# Tuning a minibinder against Peptidase E

The starting design is a 78-residue helical minibinder that rests its third and fourth helices, and the loop between them, mainly against strands of Flavobacterium Peptidase E. All structures and binding effects here are computed, not measured.

Target sequence: MKQMVKFIFLISMVFGLSGAGAHKFYVAVFQMDYVADKNVIQMTSRVFIDDLENAFKEEYKKKFYLGTSKELPEAKKYIEAYFLENIEVDINGKPTTIKYLGREVEEDVLVCYYTIPTPNTIELLEIKNTTLFGTYEEQENMMHININNNKKSLLLTFNNPKGLLKY

Starting design: LADFLRDLFGWEDFRSQLKDKFREALDDYDLSDEEKEAFVERVFEEAEEALERQIQNGDIQNDDDAKIFFSARVDRQL

Computed backbone of the complex, before any changes:
Amino acid sequence: MKQMVKFIFLISMVFGLSGAGAHKFYVAVFQMDYVADKNVIQMTSRVFIDDLENAFKEEYKKKFYLGTSKELPEAKKYIEAYFLENIEVDINGKPTTIKYLGREVEEDVLVCYYTIPTPNTIELLEIKNTTLFGTYEEQENMMHININNNKKSLLLTFNNPKGLLKY
Amino acid sequence: LADFLRDLFGWEDFRSQLKDKFREALDDYDLSDEEKEAFVERVFEEAEEALERQIQNGDIQNDDDAKIFFSARVDRQL
Repeated sequence: MKQMVKFIFLISMVFGLSGAGAHKFYVAVFQMDYVADKNVIQMTSRVFIDDLENAFKEEYKKKFYLGTSKELPEAKKYIEAYFLENIEVDINGKPTTIKYLGREVEEDVLVCYYTIPTPNTIELLEIKNTTLFGTYEEQENMMHININNNKKSLLLTFNNPKGLLKY
Repeated sequence: LADFLRDLFGWEDFRSQLKDKFREALDDYDLSDEEKEAFVERVFEEAEEALERQIQNGDIQNDDDAKIFFSARVDRQL
């Protein structure tokens, strides 16, 4: 029941819950898909733009006007640095280097794209994701991971920011 | 569209193969052939524009990253 309620909540966020403007959702969604023939995991992040702006204001003492025509030109490097600092992926006990590929605005959500190099075989996947935990203790980071048609999900929270998956 | 995309070896083959796979994925949807092709054209045009922006921003600078981004952007529409 708790998982179904959280799942429905996340689906509502993904489908653009614009009518819920009086309620602030503290959820971000991360999709990871293994591209075996290229030895990479492709990841996307979907984060509310105004939540990220608030985090940047707190951490960097600066407004970037994210997702608007007034967005500062340096926003790219702050966005990249923020996610690369808050997301750690270890594969088979070894750290990886996350590569930023770009971003798009989708309504009130910032979509970012990444690659993560992998060995030929993924046996153990460890993910730490602290995105927005410094700004919102209620933040939940939903990880959806698809490796070799094996779909698994992790719900990461302030008190439980790390998950481990075996393959 | 970005000149880099048109200068990549095999980009047109990659795009065509991905487009065929995308059409096949749409067979489970209740769409006419005309609706399907209109959707395919829109999705691929938007994905090319999105990729061009990442190349212009300096984020994507090789064909492997371009193909990974493009595939991910197209797949978002399913």

Target residues are always labelled as such; all others belong to the binder. On helix 4, Ile68, Phe69 and Ala72 cover target Gln42, Tyr113 and Thr115. Salt bridges surround them: Asp59 pairs with target Lys76, Asp65 with target Lys99, and Arg53, Arg73 and Arg76 with target Glu104.

## Design 1

Could Asn62Gln cost the binder some of its grip?

Result: Yes, the predicted grip loosens. Asn62, in the loop, only grazes target Lys99, which hardly explains why the longer glutamine leaves the binder without a reliable placement.

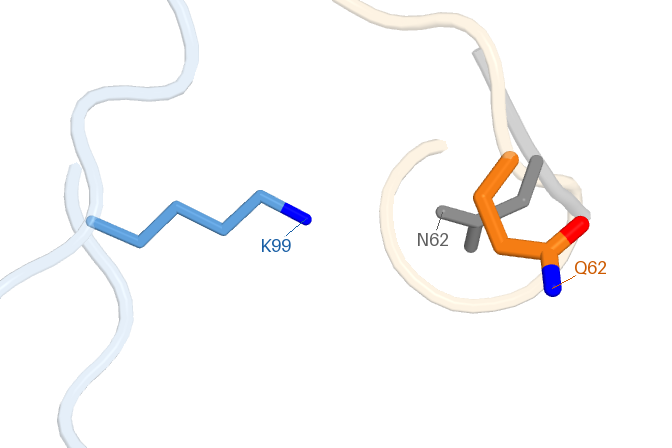
Asn62Gln overlaid on the earlier pose near target Lys99, with the old side chain gray, the new orange and target residues blue. The close-ups each come from a single predicted structure, whose polar contacts are dashed; the text goes by what most predictions agree on, which may be fewer bonds.

## Design 2

True or false: Asp59Ile alters binding very little?

Result: False; predicted binding deteriorates. In the loop, Asp59 lies against target Lys76, Tyr100 and Gly102. Isoleucine cannot keep the salt bridge to the lysine, which may be why the binder's position becomes uncertain.

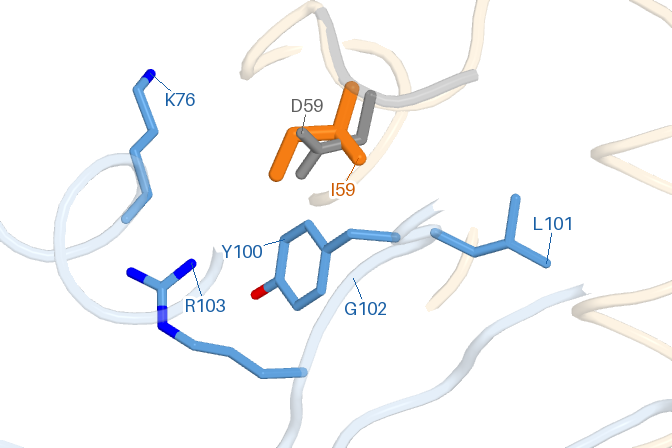
Asp59Ile beside target Lys76, Tyr100 and Gly102.

## Design 3

Does Asn57Asp make this a better binder?

Result: Yes, it is predicted to, and the change is kept. On helix 3, a glancing contact with target Lys76 becomes a backbone hydrogen bond. The new negative charge plausibly suits that lysine.

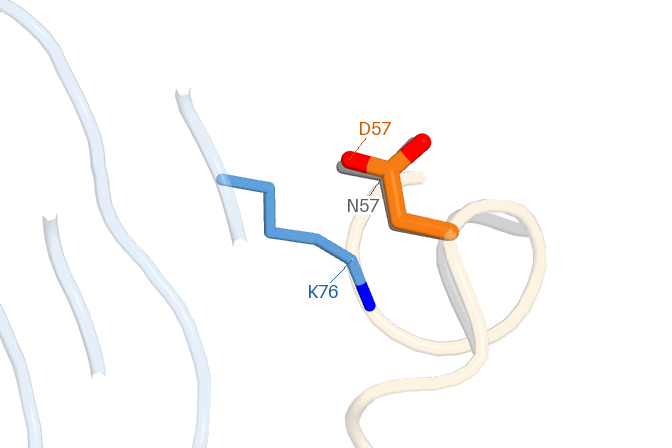
Asn57Asp beside target Lys76.

## Design 4

Does Lys67Asp + Arg76Ser weaken the interaction?

Result: No, the modelled interaction tightens, and both helix 4 changes stay. Lys67 only brushes target Lys38, whereas Asp67 forms a salt bridge to it, as Asp64 now does. Ser76 gives up arginine's bonds to target Glu104, Glu106 and Tyr113, but removes a positive charge beside target Arg46. Better charge matching at either site could explain the gain.

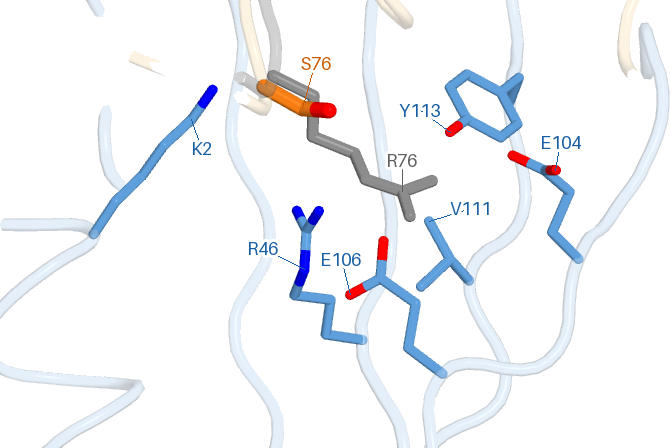
Arg76Ser among target Arg46, Glu104, Glu106 and Tyr113.

## Design 5

Compared with the best design so far, does Asp57Glu + Asn62Trp + Ile68Glu improve binding?

Result: No, predicted binding declines sharply, and no dependable complex emerges. Ile68 nestles against target Lys38, Val40, Gln42 and Thr115, where burying a charge could be costly, though the other changes may contribute.

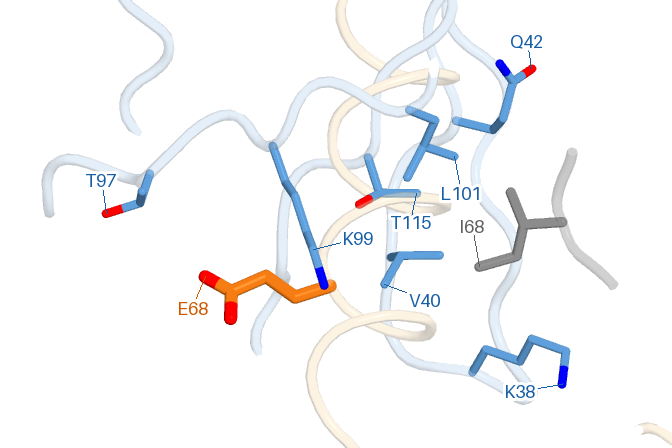
Ile68Glu overlaid on the earlier pose near target Lys38, Val40, Gln42 and Thr115.

## Design 6

Is Arg73Gly enhancing, neutral or detrimental to affinity?

Result: Strongly detrimental in the prediction, with no trustworthy placement. Glycine removes the side chain that lies against target Glu104 and pairs with its charge, and may also destabilize helix 4.

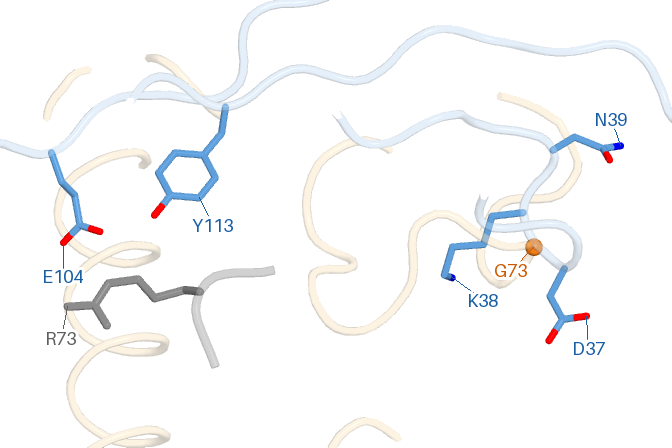
Arg73Gly overlaid on the earlier pose, with target Glu104 and Tyr113.

## Design 7

Could Phe69Asp + Arg73Val loosen the binder's hold?

Result: Yes, the computed hold loosens greatly, leaving the pose in doubt. Both the ring against target Tyr113 and a salt bridge to target Glu104 are removed; either loss could matter.

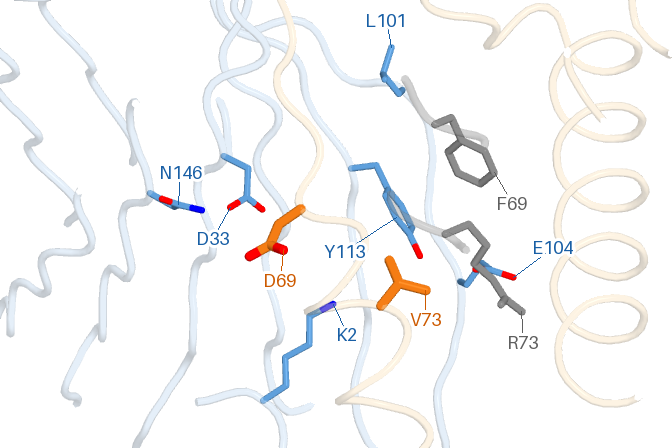
Phe69Asp + Arg73Val overlaid on the earlier pose, with target Leu101, Glu104 and Tyr113.

## Design 8

True or false: Arg73Tyr makes little difference to binding?

Result: False; predicted binding improves, and tyrosine is carried forward. It rests on target Glu104 and Tyr113. Ala50 now touches that glutamate and Gln54 hydrogen-bonds to it, while Asp57 loses its bond to target Lys76. Broad packing can apparently replace the salt bridge here.

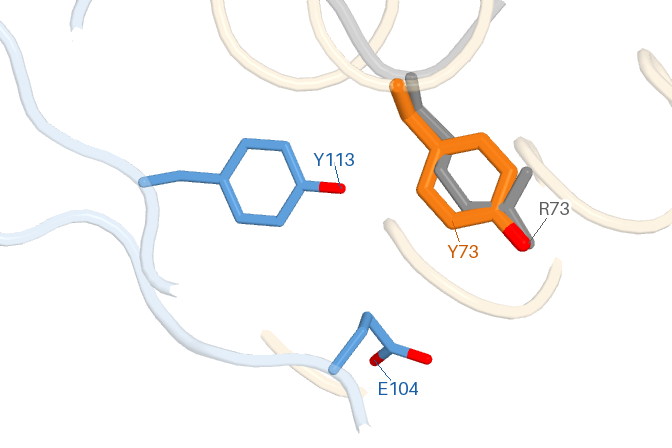
Arg73Tyr beside target Glu104 and Tyr113.

## Design 9

Does Asp67Ala + Ile68Phe + Phe69Lys make a better binder?

Result: No, it is predicted to be far worse. Ala67 loses a by now faint contact with target Lys38, Phe68 trades that lysine for target Leu101 and Tyr113, and Lys69 gains a salt bridge to target Glu104. Meanwhile, Ala50 leaves target Glu104 and Asp59 leaves target Gly102, suggesting a poorer overall fit.

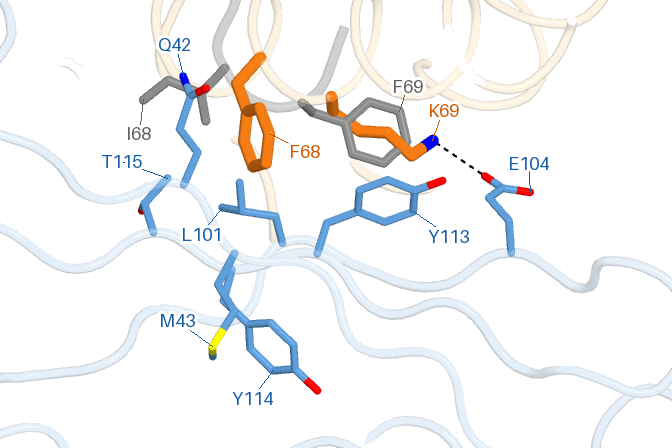
Ile68Phe + Phe69Lys among target Gln42, Leu101, Glu104 and Tyr113.

## Design 10

Does Asp28Glu weaken the interaction?

Result: No, the modelled interaction is essentially unaffected, and Asp28 stays. Neither acid makes lasting contact with the target from this helix 2 position.

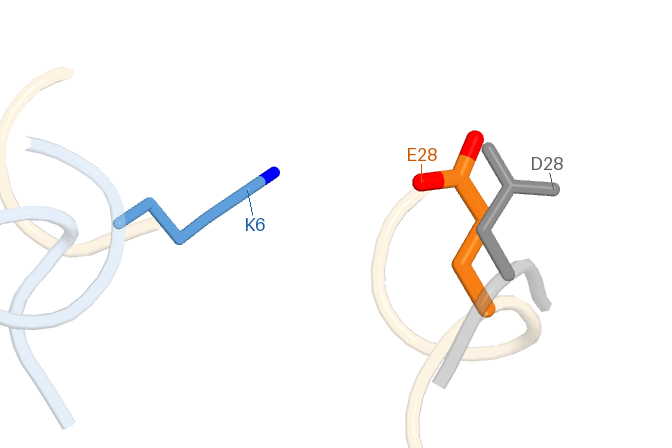
Asp28Glu with target Lys6.

## Design 11

Does the Trp11Ala version bind better than the best design so far?

Result: Yes, predicted binding improves, and the change is kept. Neither residue engages the target from helix 2, but Phe14 now reaches target Val35 and Lys38, and Asp67 settles against that lysine. Ile68 parts from target Thr115, and Tyr73 from target Glu104. Removing the bulky ring may let helix 2 sit differently.

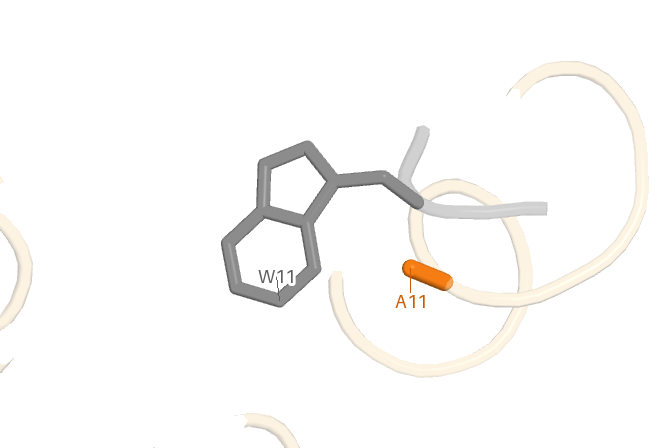
Trp11Ala, with the old binder overlaid on the new pose.

## Design 12

How would you classify Phe69Trp: enhancing, neutral or detrimental?

Result: Detrimental to computed affinity. Tryptophan retains phenylalanine's contacts with target Leu101 and Tyr113, hydrogen-bonds to that leucine's backbone and reaches target Glu104. However, Phe14 loses its contacts and Asp65 no longer rests against target Lys99, so the larger ring may displace other parts of the interface.

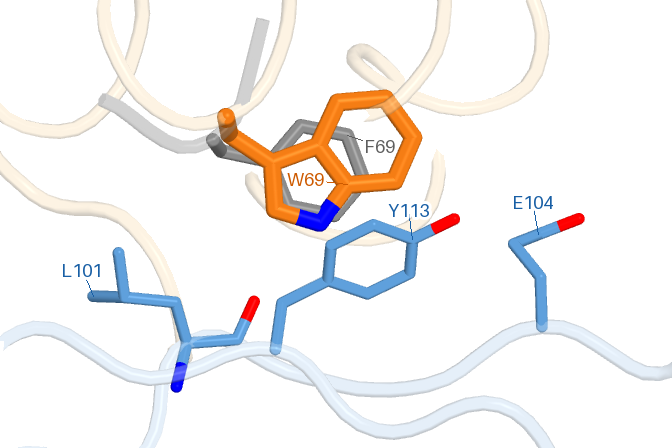
Phe69Trp among target Leu101, Glu104 and Tyr113.

## Design 13

Could Arg42Pro + Asp59Gly + Tyr73Phe cost some grip?

Result: Yes, the predicted grip loosens. Gly59 forfeits the salt bridge to target Lys76, Phe73 swaps target Tyr113 for target Glu104, and Pro42, outside the interface, may distort helix 3. The binder shifts, pairing Asp57 with target Arg103 but losing Phe14's contacts. No single change can be blamed.

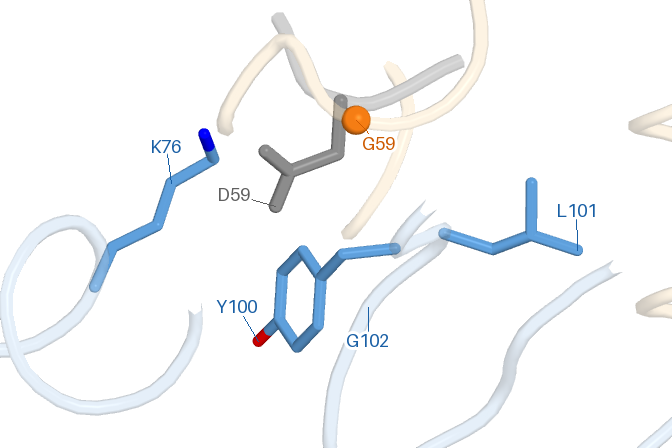
Asp59Gly beside target Lys76, Tyr100, Leu101 and Gly102.

## Design 14

True or false: Glu12Asp alters binding very little?

Result: True, by prediction, and Glu12 stays. The swap preserves the charge at a helix 2 site with no persistent target contact.

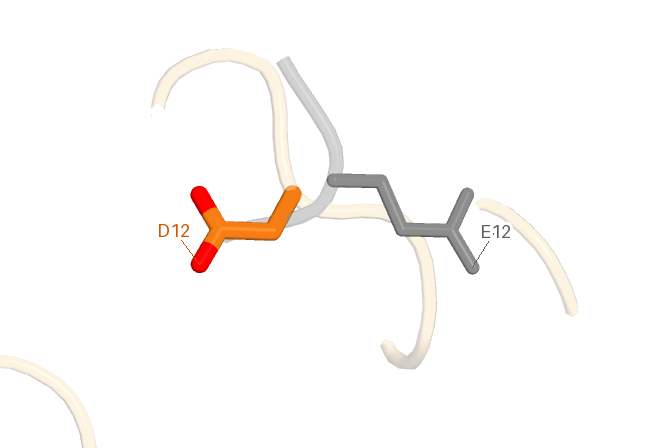
Glu12Asp, with no target residue close enough to draw.

## Design 15

Does Arg15Tyr make this a better binder?

Result: No, predicted binding is about the same, so the change is not adopted here. Neither helix 2 residue holds the target. Elsewhere, Ser76 gains a backbone hydrogen bond to target Arg46, while Phe14 leaves target Val35 and Asp64 loses its bridge to target Lys38.

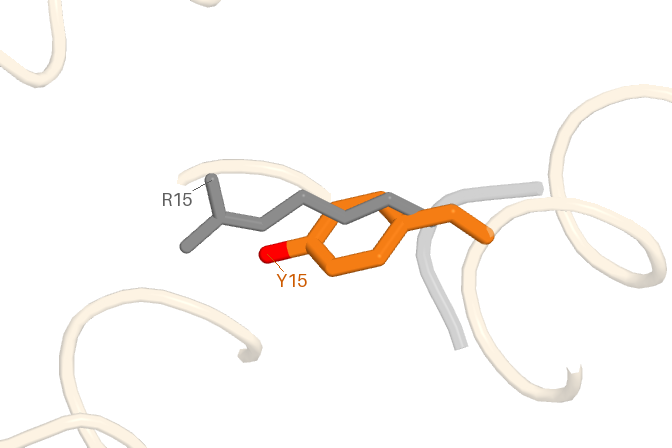
Arg15Tyr, with no target residue close enough to draw.

## Design 16

Does Arg15Tyr + Arg42Gln + Gln56Glu weaken the interaction?

Result: No, the modelled interaction tightens, and all three are kept. None of these positions on helices 2 and 3 steadily touches the target, before or after. Ser76 and Asp64 behave as in design 15, so contacts do not explain the gain. Since Arg15Tyr alone is neutral, one or both partners probably matter, perhaps by making the binder more negative.

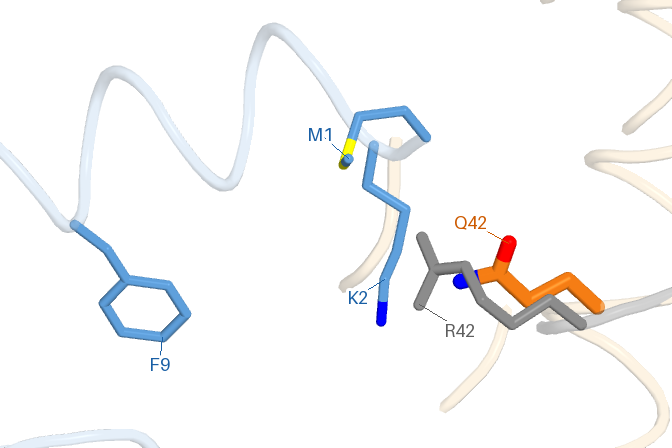
Arg42Gln with target Met1, Lys2 and Phe9.

## Design 17

Against the best design so far, does Ala72Gln improve binding?

Result: No, predicted binding falls steeply. Glutamine keeps alanine's contacts with target Gln42 and Tyr113 and adds hydrogen bonds to the backbone of target Met43 and Tyr114. But the binder shifts, pulling Phe14 off target Lys38 and loosening Asp59's packing against target Lys76. The longer side chain probably acts as a wedge.

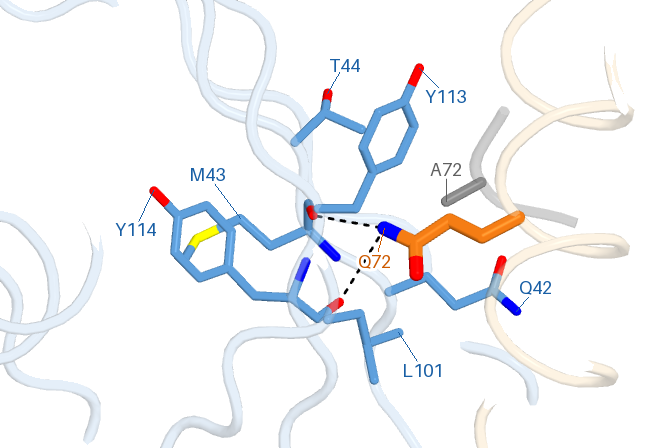
Ala72Gln among target Gln42, Met43, Tyr113 and Tyr114.

## Design 18

Is Phe39Tyr + Ala50Arg enhancing, neutral or detrimental?

Result: Highly detrimental to predicted affinity, with no convincing placement. On helix 3, Phe39 lacks a stable target contact, while Ala50 sits against target Glu104. Arginine may be too large there despite its complementary charge, or Tyr39 may disturb the fold.

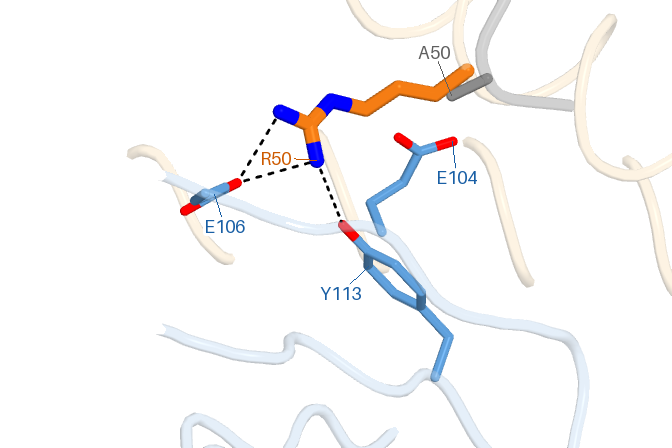
Ala50Arg near target Glu104, Glu106 and Tyr113.

## What this target wants

Design 16 is the best overall, predicted to bind far better than the start. It carries Trp11Ala + Arg15Tyr + Arg42Gln + Gln56Glu + Asn57Asp + Lys67Asp + Arg73Tyr + Arg76Ser.

Final sequence: LADFLRDLFGAEDFYSQLKDKFREALDDYDLSDEEKEAFVEQVFEEAEEALERQIEDGDIQNDDDADIFFSAYVDSQL

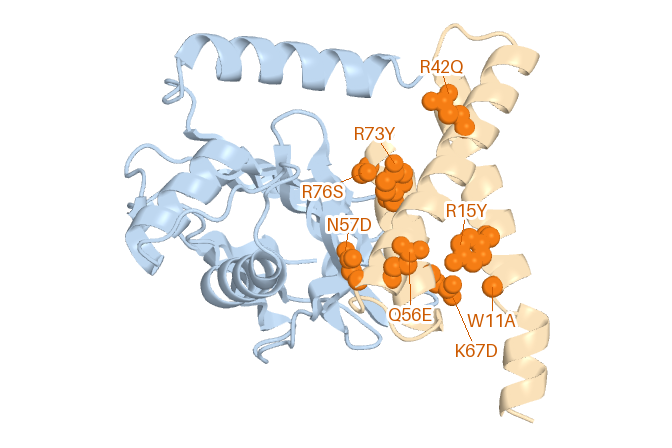
The final complex, with the target pale blue, the binder pale orange and side chains that differ from the start as orange spheres.

The predictions favor a closely fitted, largely nonpolar face on helix 4. That means branched Ile68 against target Val35, Val40 and Leu101, aromatic Phe69 against target Leu101 and Tyr113, small Ala72 against target Gln42 and Tyr113, and Tyr73 across target Glu104 and Tyr113.

Around that face, they favor acids opposite lysines: Asp59, Asp65 and Asp67 pair with target Lys76, Lys99 and Lys38, respectively. Ala50, Arg53 and Gln54 meet target Glu104 with packing, a salt bridge and a hydrogen bond, and uncharged Ser76 sits by target Arg46. Aspartate is also preferred to asparagine at position 57, as is alanine to tryptophan at 11, seemingly because it lets Phe14 join in.

The predictions argue against extra bulk at 62, 69 and 72, isoleucine at 59 and glycine at 73. Charges at 50, 68 and 69 also look unfavorable, although they appear only in combined changes. On this surface, preserving the overall fit tends to count for more than adding a local hydrogen bond.